The target is the transcription elongation factor GreAB from Sphingomonadales, and the sequence shown may be only one domain of it.

Target sequence: MQPALQLSFADSLGGLWAALHKDVELTICEDEVHYLRTVAVTLDDDVTSCLLLRKLRMAHIVCNAELSRKTVSMNSYLEFVHNGGPPQFCQLIHPSPHAPAYGLPITSLLGAGLIGLRSGQTILWPDERGTLCDLTIVQVEKCPGLTDWLGPRSPS

Starting binder, a nanobody, numbered like the target sequentially along the chain shown: QVQLVESGGGLVQAGGSLRLSCAASGRTVSDLINAWFRQAPGKEREFVAAVLQSGKTFYADSVKGRFTISRDNAKNTVFLQMNSLKPEDTAVYYCAAVSLTWGSGRWTWRFYWGQGTQVTVSS

Folding the sequences together gives this model.
């Protein structure tokens, strides 16, 4: 019943999103493009789906060898800050019923917000109340040698 | 439900100024992302300006420095002050409000649109 409204919504969101993020450079590994597109189109969550598809459209696609070690990709470990809150640590993962506590699914709004950003980058992203606020990547680690990257598992 | 009513459009000479108003009802404007879009004949609707819930503002490059978006929370009204108007600014201007809410296990974005107000800039 509402296909015209959905198309108009996507065009309006796309225009707004592009204006808000015109200076944000996103980089996605070509090996992950098909997977990420499949994730986006199968999501029940319209917002997450639309934003992830928008990221894929905006991103600079590179081969795996050219992807910076500071860029968030699938299975990266990272530290980030959202809405000026305390630093959070996670591994960006595919959803699993056996995911560890530090696993953040790519299918979540927050997980979709992290992919393709690099250390030091900030993007406007919704908090739990729907307010657009800063989501900042502090550090990315592809092969962590220390468990303190995993946050709650390494209190000292 | 959010209802938006624009006013302030009209005919103005190049170099002149106009102030568009967007009166909102149903929700407080500071709880929403507020934006202005415009559409000239034969062209796609394009982004003009936005103000976030935080008060942070954004502008299309074509209007930056000439247009100012603002809110008056007491009047529940969003404004677009348009200075140094050019013939290229001629369009129907639309007020939009955008809400992002969590419910029933998912996020929902909703756009609410005004009916539009015509701005015509003569040379």
């Amino acid at each position: 019943m509402q296909p015209a409204l959905q198309l108009s919504f996507a065009d309006s969101l796309g225009g707004l999103w592009a204006a808000l993020h015109k200076d944000v450079e996103l980089t996605i590994c070509e090996d992950e493009v098909h997977y990420l597109r499949t994730v986006a189109v199968t999501l029940d969550d319209d917002v997450t789906s639309c934003l992830l598809l928008r990221k894929l459209r905006m991103a600079h696609i590179v081969c795996n060898a050219e992807l910076s070690r500071k860029t968030v990709s699938m299975n990266s470990y990272l530290e980030f800050v959202h809405n000026g809150g305390p630093p959070q640590f996670c591994q960006l993962i595919h959803p699993s019923p056996h995911a560890p506590a530090y696993g953040l699914p790519i299918t979540s709004l927050l997980g979709a917000g992290l992919i393709g950003l690099r250390s030091g980058q900030t993007i406007l992203w919704p908090d739990e109340r729907g307010t657009l606020c800063d989501l900042t990547i502090v550090q990315v680690e592809k092969c962590p040698g220390l468990t303190d990257w995993l946050g709650p598992r390494s209190p000292s | 439900q959010v209802q938006l009513v624009e006013s302030g459009g009209g005919l103005v000479q190049a170099g002149g100024s106009l102030r568009l108003s967007c009166a909102a009802s149903g929700r407080t404007v500071s709880d929403l992302i507020n934006a202005w879009f415009r559409q000239a004949p034969g062209k796609e609707r394009e982004f003009v300006a936005a103000v976030l819930q935080s008060g942070k503002t954004f502008y299309a490059d074509s209007v930056k420095g000439r247009f100012t978006i603002s809110r008056d929370n007491a009047k529940n009204t969003v404004f677009l002050q348009m200075n140094s108007l050019k013939p290229e600014d001629t369009a129907v201007y639309y007020c939009a409000a955008v809400s992002l809410t969590w419910g029933s296990g998912r996020w929902t974005w909703r756009f609410y649109w005004g009916q539009g107000t015509q701005v015509t800039v003569s040379s």

Structures and outcomes alike are computed: each mutant's result is a modelled shift in binding, and none has been measured.

The first mutant carries the replacement L52I in CDR2, and it comes out ahead of the starting design in the prediction. L52 sits in a hydrophobic spot against the target's strand residues L124 and L132, and I52 touches the same two. The residue's own contacts therefore do not explain the gain. Nearby, the side chain of the binder's Q53 adds a hydrogen bond to the backbone of the target's L132, which may contribute. I52 is kept, and this mutant becomes the template.

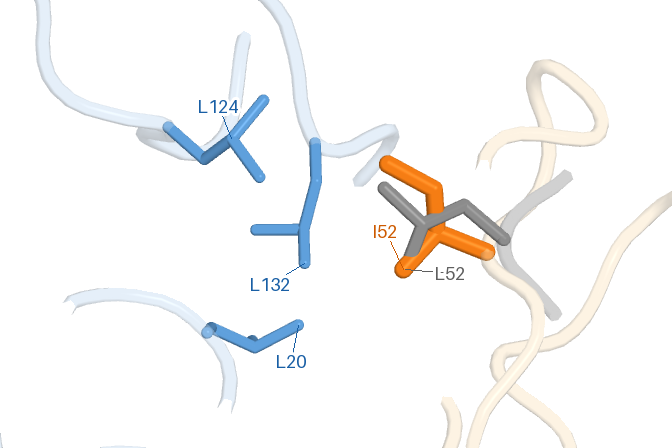
Close-up of L52I, with the old side chain in gray, the new one in orange and the target's L20, L124 and L132 in blue. Throughout, dashed lines are the polar contacts of just the one model drawn; only those that persist from model to model count as bonds in the text.

L100W, in CDR3, is predicted to be advantageous. In the template, L100 lies against the target's V47, P126 and G130. W100 keeps P126 and G130, gives up V47, and reaches T131 and L132, while its side chain hydrogen-bonds to the backbone of D127. A plausible reason is that tryptophan offers both a broad aromatic surface and a polar group, where leucine offers only a smaller greasy one. The binder's R106 also gains a salt bridge with the target's D44 in this model, so W100 may not account for the whole gain. The template now carries I52 and W100.

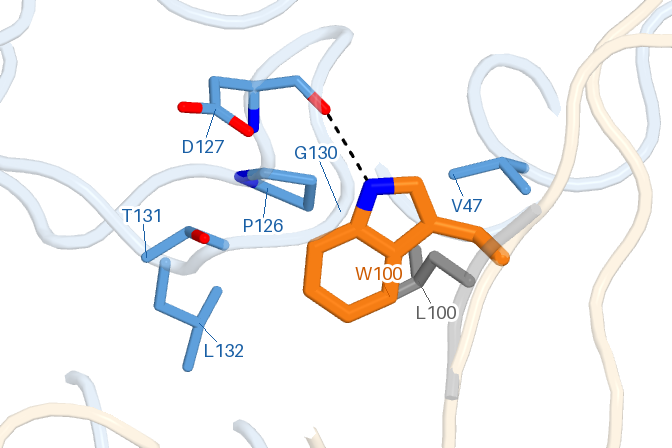
Close-up of L100W with the target's V47, P126, D127, G130, T131 and L132.

With R110Y, also in CDR3, predicted affinity is about the same as the template's. Neither R110 nor Y110 makes a steady contact with the target, so exchanging a charged side chain for an aromatic one probably has little to act on here. The template stays as it was.

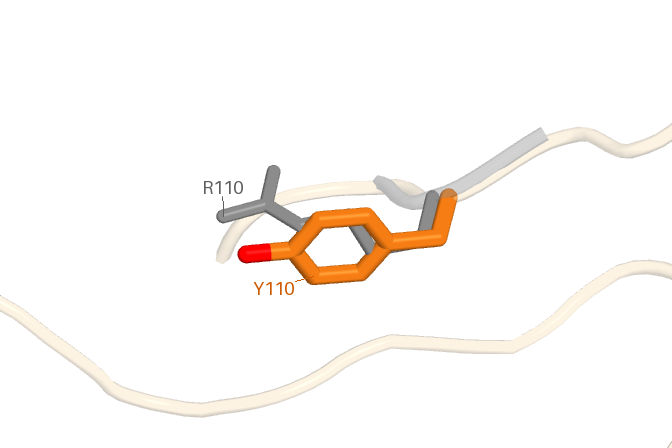
Close-up of R110Y, with no target residue near enough to be drawn.

W109F, one position back in the same loop, is predicted to be strongly damaging. W109 is buried among the target's L13, W17, D46, V47, C50 and L51. F109 is still aromatic but smaller, and it touches only F9, L13 and V47. The neighbouring W100 loses its hydrogen bond to D127 and its contact with T131. The likely trouble is that the contacts lost with the larger ring are not made up elsewhere in the loop. The template keeps W109.

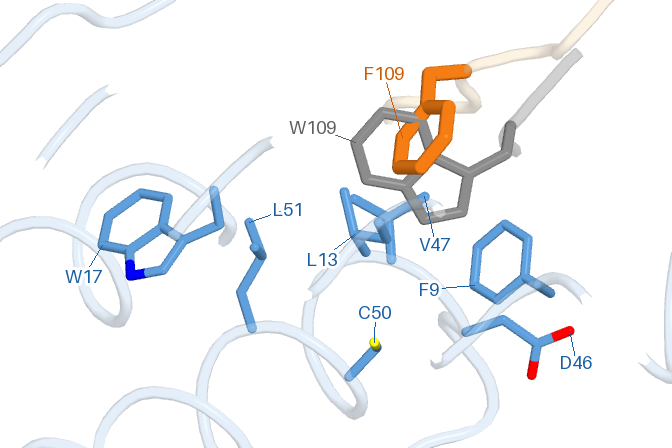
Close-up of W109F with the target's F9, L13, W17, D46, V47, C50 and L51.

The next mutant bears the CDR3 replacement R106D and falls far behind in the prediction. R106 faces an acidic patch of the target, where it forms a salt bridge with D44, hydrogen-bonds to that residue's backbone and rests against D45. D106 makes none of these contacts and places a negative charge near D45, and the predicted pose shifts. Repulsion between like charges, in place of an attraction, is the probable cause. R106 remains in the template.

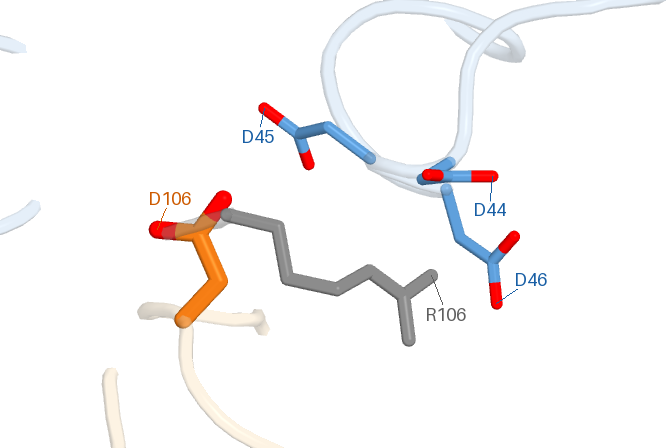
Close-up of R106D with the target's D44, D45 and D46.

W100K returns to the position changed in the second mutant, and its predicted affinity is far lower than the template's. W100 covers P126, G130, T131 and L132 and bonds to the backbone of D127. K100 instead hydrogen-bonds to the backbone of E128 and lies along E128 and R129, in a pose that has moved. One polar bond probably does not repay the loss of so much hydrophobic surface, and lysine also sits beside a target residue of its own charge, R129. The template is unchanged.

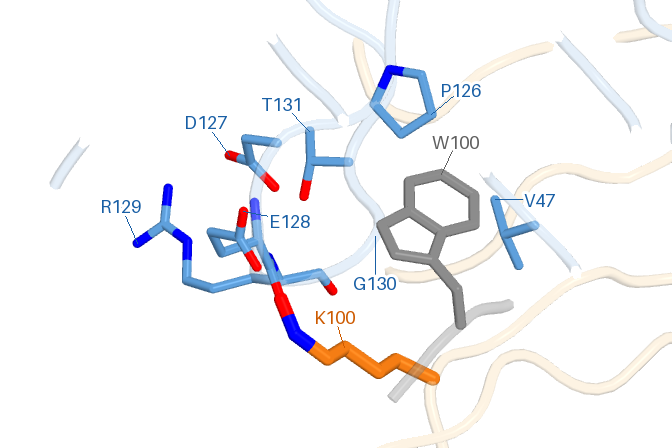
Close-up of W100K with the target's V47, P126, D127, E128, R129, G130 and T131.

F58I, in CDR2, comes out far behind in the prediction. F58 lies against the target's A19, L20 and L124. I58 is hydrophobic too, but it keeps only A19 and L20. Its smaller side chain may simply cover less of this greasy surface. The model also loses W100's hydrogen bond to D127 and R106's salt bridge with D44, so the damage may not be purely local. F58 stays.

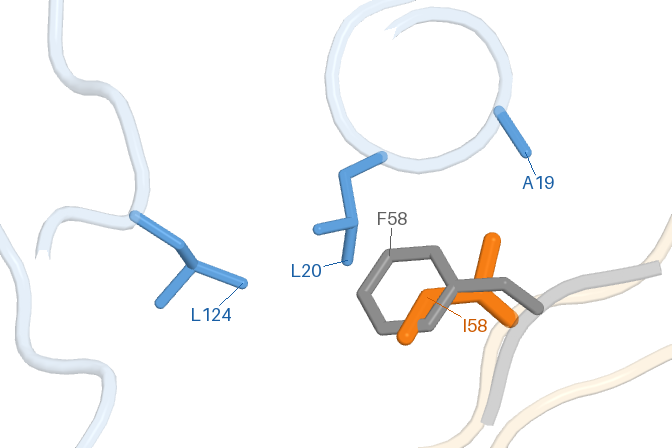
Close-up of F58I with the target's A19, L20 and L124.

D31F, in CDR1, is predicted to be damaging, though less severely. D31 is only marginally in contact with the target's G130, and F31 has no steady contact at all. The pose shifts, and the binder's L32 moves against G130 while I33 and F37 move against L16. These contacts do not explain the result, since a contact so slight should cost little when lost. The template retains D31.

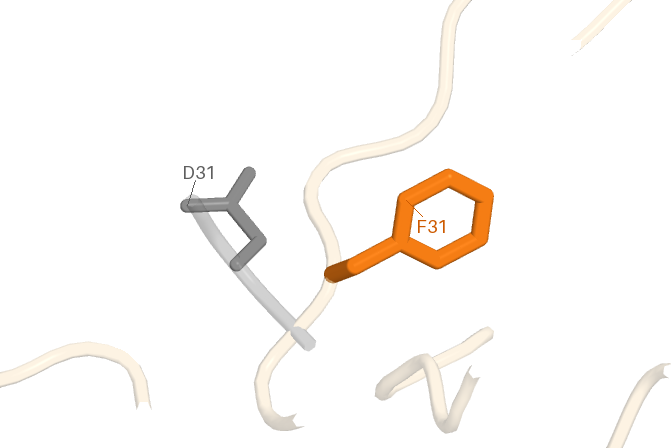
Close-up of D31F, with the old binder laid onto the new pose and no target residue near enough to be drawn.

The following mutant combines two replacements, K56R in CDR2 and W109G in CDR3, and the pair is predicted to be advantageous. K56 has no steady partner, whereas R56 forms a salt bridge with the target's D134. G109 gives up nearly all that W109 touched, leaving only faint contact with F9 and V47. W100, however, now reaches L13, W17 and V47, a region W109 had filled. The new ion pair and the resettled W100 could each help, but the mutant cannot say how the gain divides between them. Both replacements enter the template, which now holds I52, R56, W100 and G109.

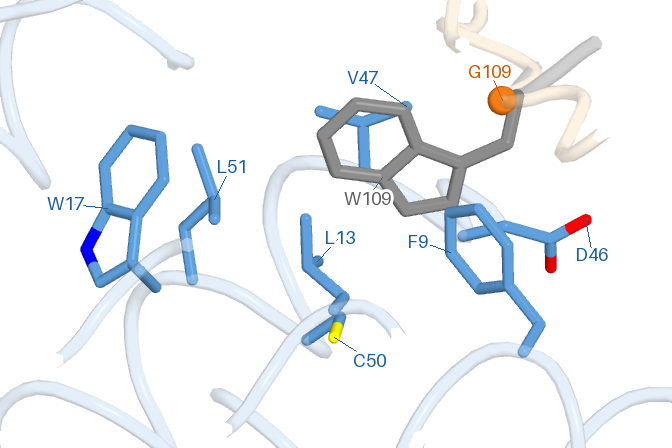
Close-up of W109G with the target's F9, L13, W17, D46, V47, C50 and L51.

T108G and F111Y, both in CDR3, are made together, and the mutant comes out far behind the template in the prediction. T108 lightly touches the target's D46 and V47, and G108 touches nothing steadily. F111 rests on F9, S12 and L13, whereas Y111 keeps F9 and S12 but not L13. A hydroxyl group may suit this largely hydrophobic stretch of helix poorly, yet the glycine could be at fault as well, and the pair does not separate them. Neither replacement is kept.

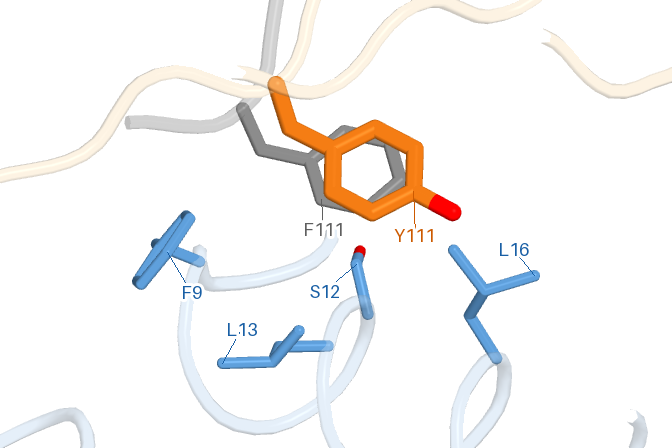
Close-up of F111Y with the target's F9, S12, L13 and L16.

Y59R, in CDR2, is predicted to be tolerated, with affinity about level with the template's. Both Y59 and R59 brush only lightly against the target's K22. The contact is probably too slight for the added positive charge, which would otherwise be unwelcome beside a lysine, to matter much. Y59 stays in the template.

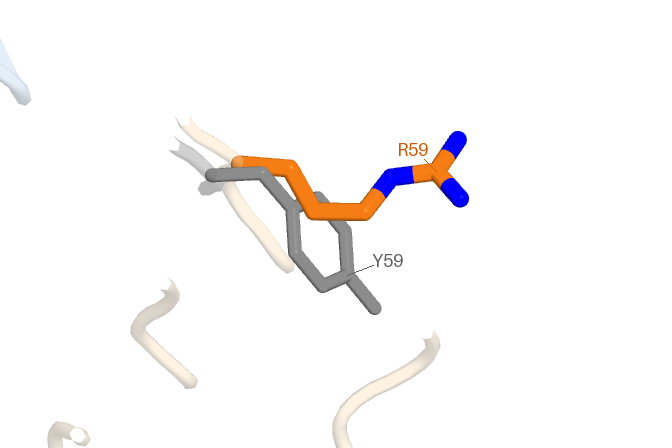
Close-up of Y59R, with no target residue near enough to be drawn.

For W107L, in CDR3, the prediction again shows no clear change. W107 spans D45, V47, L109, E128, R129 and G130 on the target, and its backbone hydrogen-bonds to D45 and D46. L107 loses E128, R129 and G130 but retains the other three contacts and both backbone bonds. Those bonds do not depend on the side chain, which may be why the smaller residue is accepted. The template keeps W107.

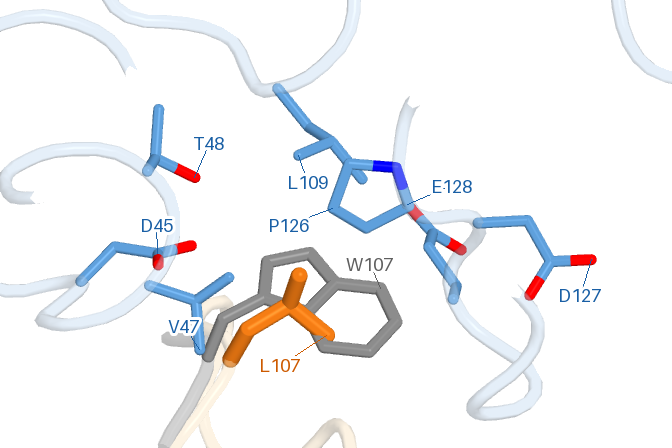
Close-up of W107L with the target's D45, V47, T48, L109, P126, D127 and E128.

R106I and F111Q form another CDR3 pair, and this mutant's predicted affinity is far lower. I106 still touches D44 and D45 but cannot form the salt bridge with D44. Q111 loses L13, keeps F9 and S12, and gains hydrogen bonds to S12 and to the backbone of L7 and S8. The lost charge pairing and the polar side chain on a mostly greasy surface are both plausible causes, and the two cannot be told apart here. The template is not altered.

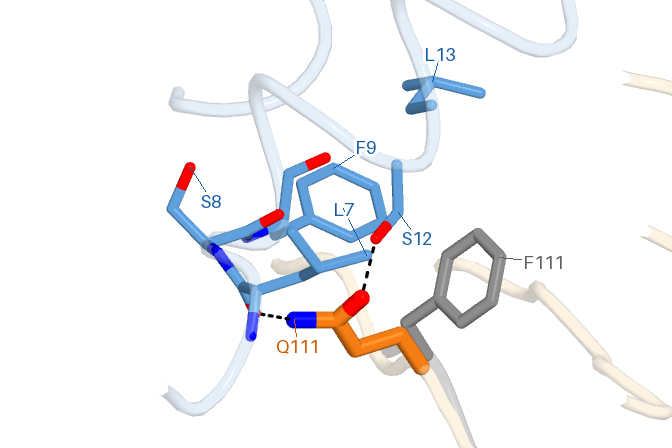
Close-up of F111Q with the target's L7, S8, F9, S12 and L13.

R56S, in CDR2, comes out behind in the prediction. It tests one of the paired replacements alone: R56 holds the salt bridge with the target's D134, while S56 has no steady contact. Serine is short and uncharged, so the loss of that ion pair is the likeliest reason. The result supports R56 over serine, though it does not compare arginine with the original lysine. R56 is retained.

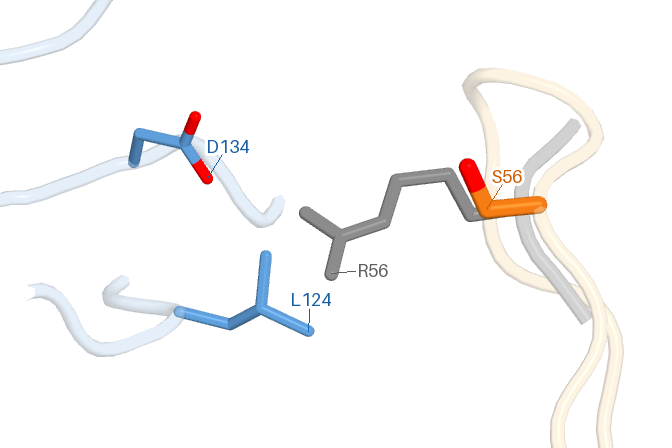
Close-up of R56S with the target's L124 and D134.

Q53K, next to the changed position 52, is also predicted to be damaging. Q53 uses its side chain to hydrogen-bond to the backbone of G130 and L132, and it rests on T131. K53 keeps T131 but loses both bonds and brings its positive charge close to R129. The lost bonds and the like charge probably both weigh against it. Q53 stays.

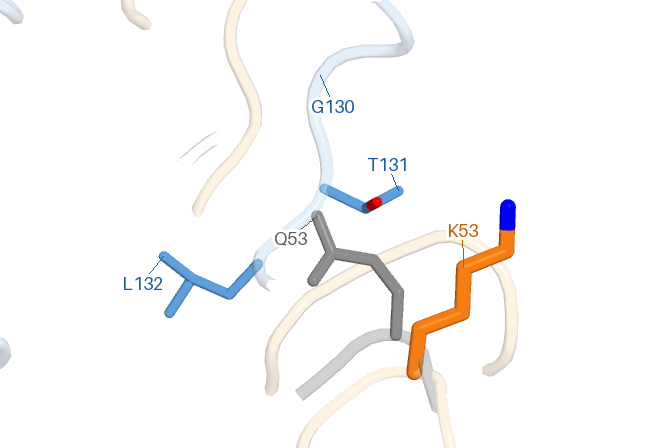
Close-up of Q53K with the target's G130, T131 and L132.

The overall best is therefore the template formed by the K56R and W109G pair. It differs from the starting design by L52I, K56R, L100W and W109G, and its predicted affinity is far higher. The interface is modelled with confidence, but whether the design binds remains unknown.

Final binder: QVQLVESGGGLVQAGGSLRLSCAASGRTVSDLINAWFRQAPGKEREFVAAVIQSGRTFYADSVKGRFTISRDNAKNTVFLQMNSLKPEDTAVYYCAAVSWTWGSGRWTGRFYWGQGTQVTVSS

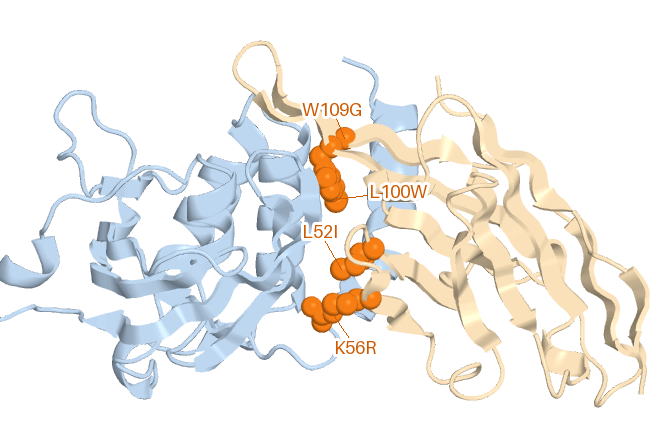
The whole final complex, with the target in pale blue, the binder in pale orange and the side chains that differ from the start as orange spheres.

Taken together, the predictions favor a binder that matches three kinds of surface on this target. Along the strand residues L124 to L132, they favor hydrophobic side chains at 52 and 58, with isoleucine ahead of leucine at 52 and phenylalanine well ahead of isoleucine at 58. Q53 belongs between them, as a neutral side chain that can hydrogen-bond to the strand's backbone. Position 100 wants a large aromatic residue: tryptophan is ahead of leucine and far ahead of lysine. At the acidic sites, arginine is favored at 106, facing D44 and D45, and at 56, facing D134. An acid at 106 is to be avoided; isoleucine there fails only alongside F111Q, so its own cost is uncertain. Against the helix residues F9, S12 and L13, F111 looks best left alone, although both of its polar substitutes were tried with a second change. Position 109 depends on its surroundings: phenylalanine is far worse than tryptophan, while glycine is accepted together with R56, when W100 takes over part of the space. Positions 59, 107 and 110 tolerate the single changes tried, and D31 is better kept, for reasons the contacts leave open. Above all, the predictions advise against placing positive charge near R129 or negative charge near D44 and D45, and against trading broad hydrophobic contact for a lone polar bond.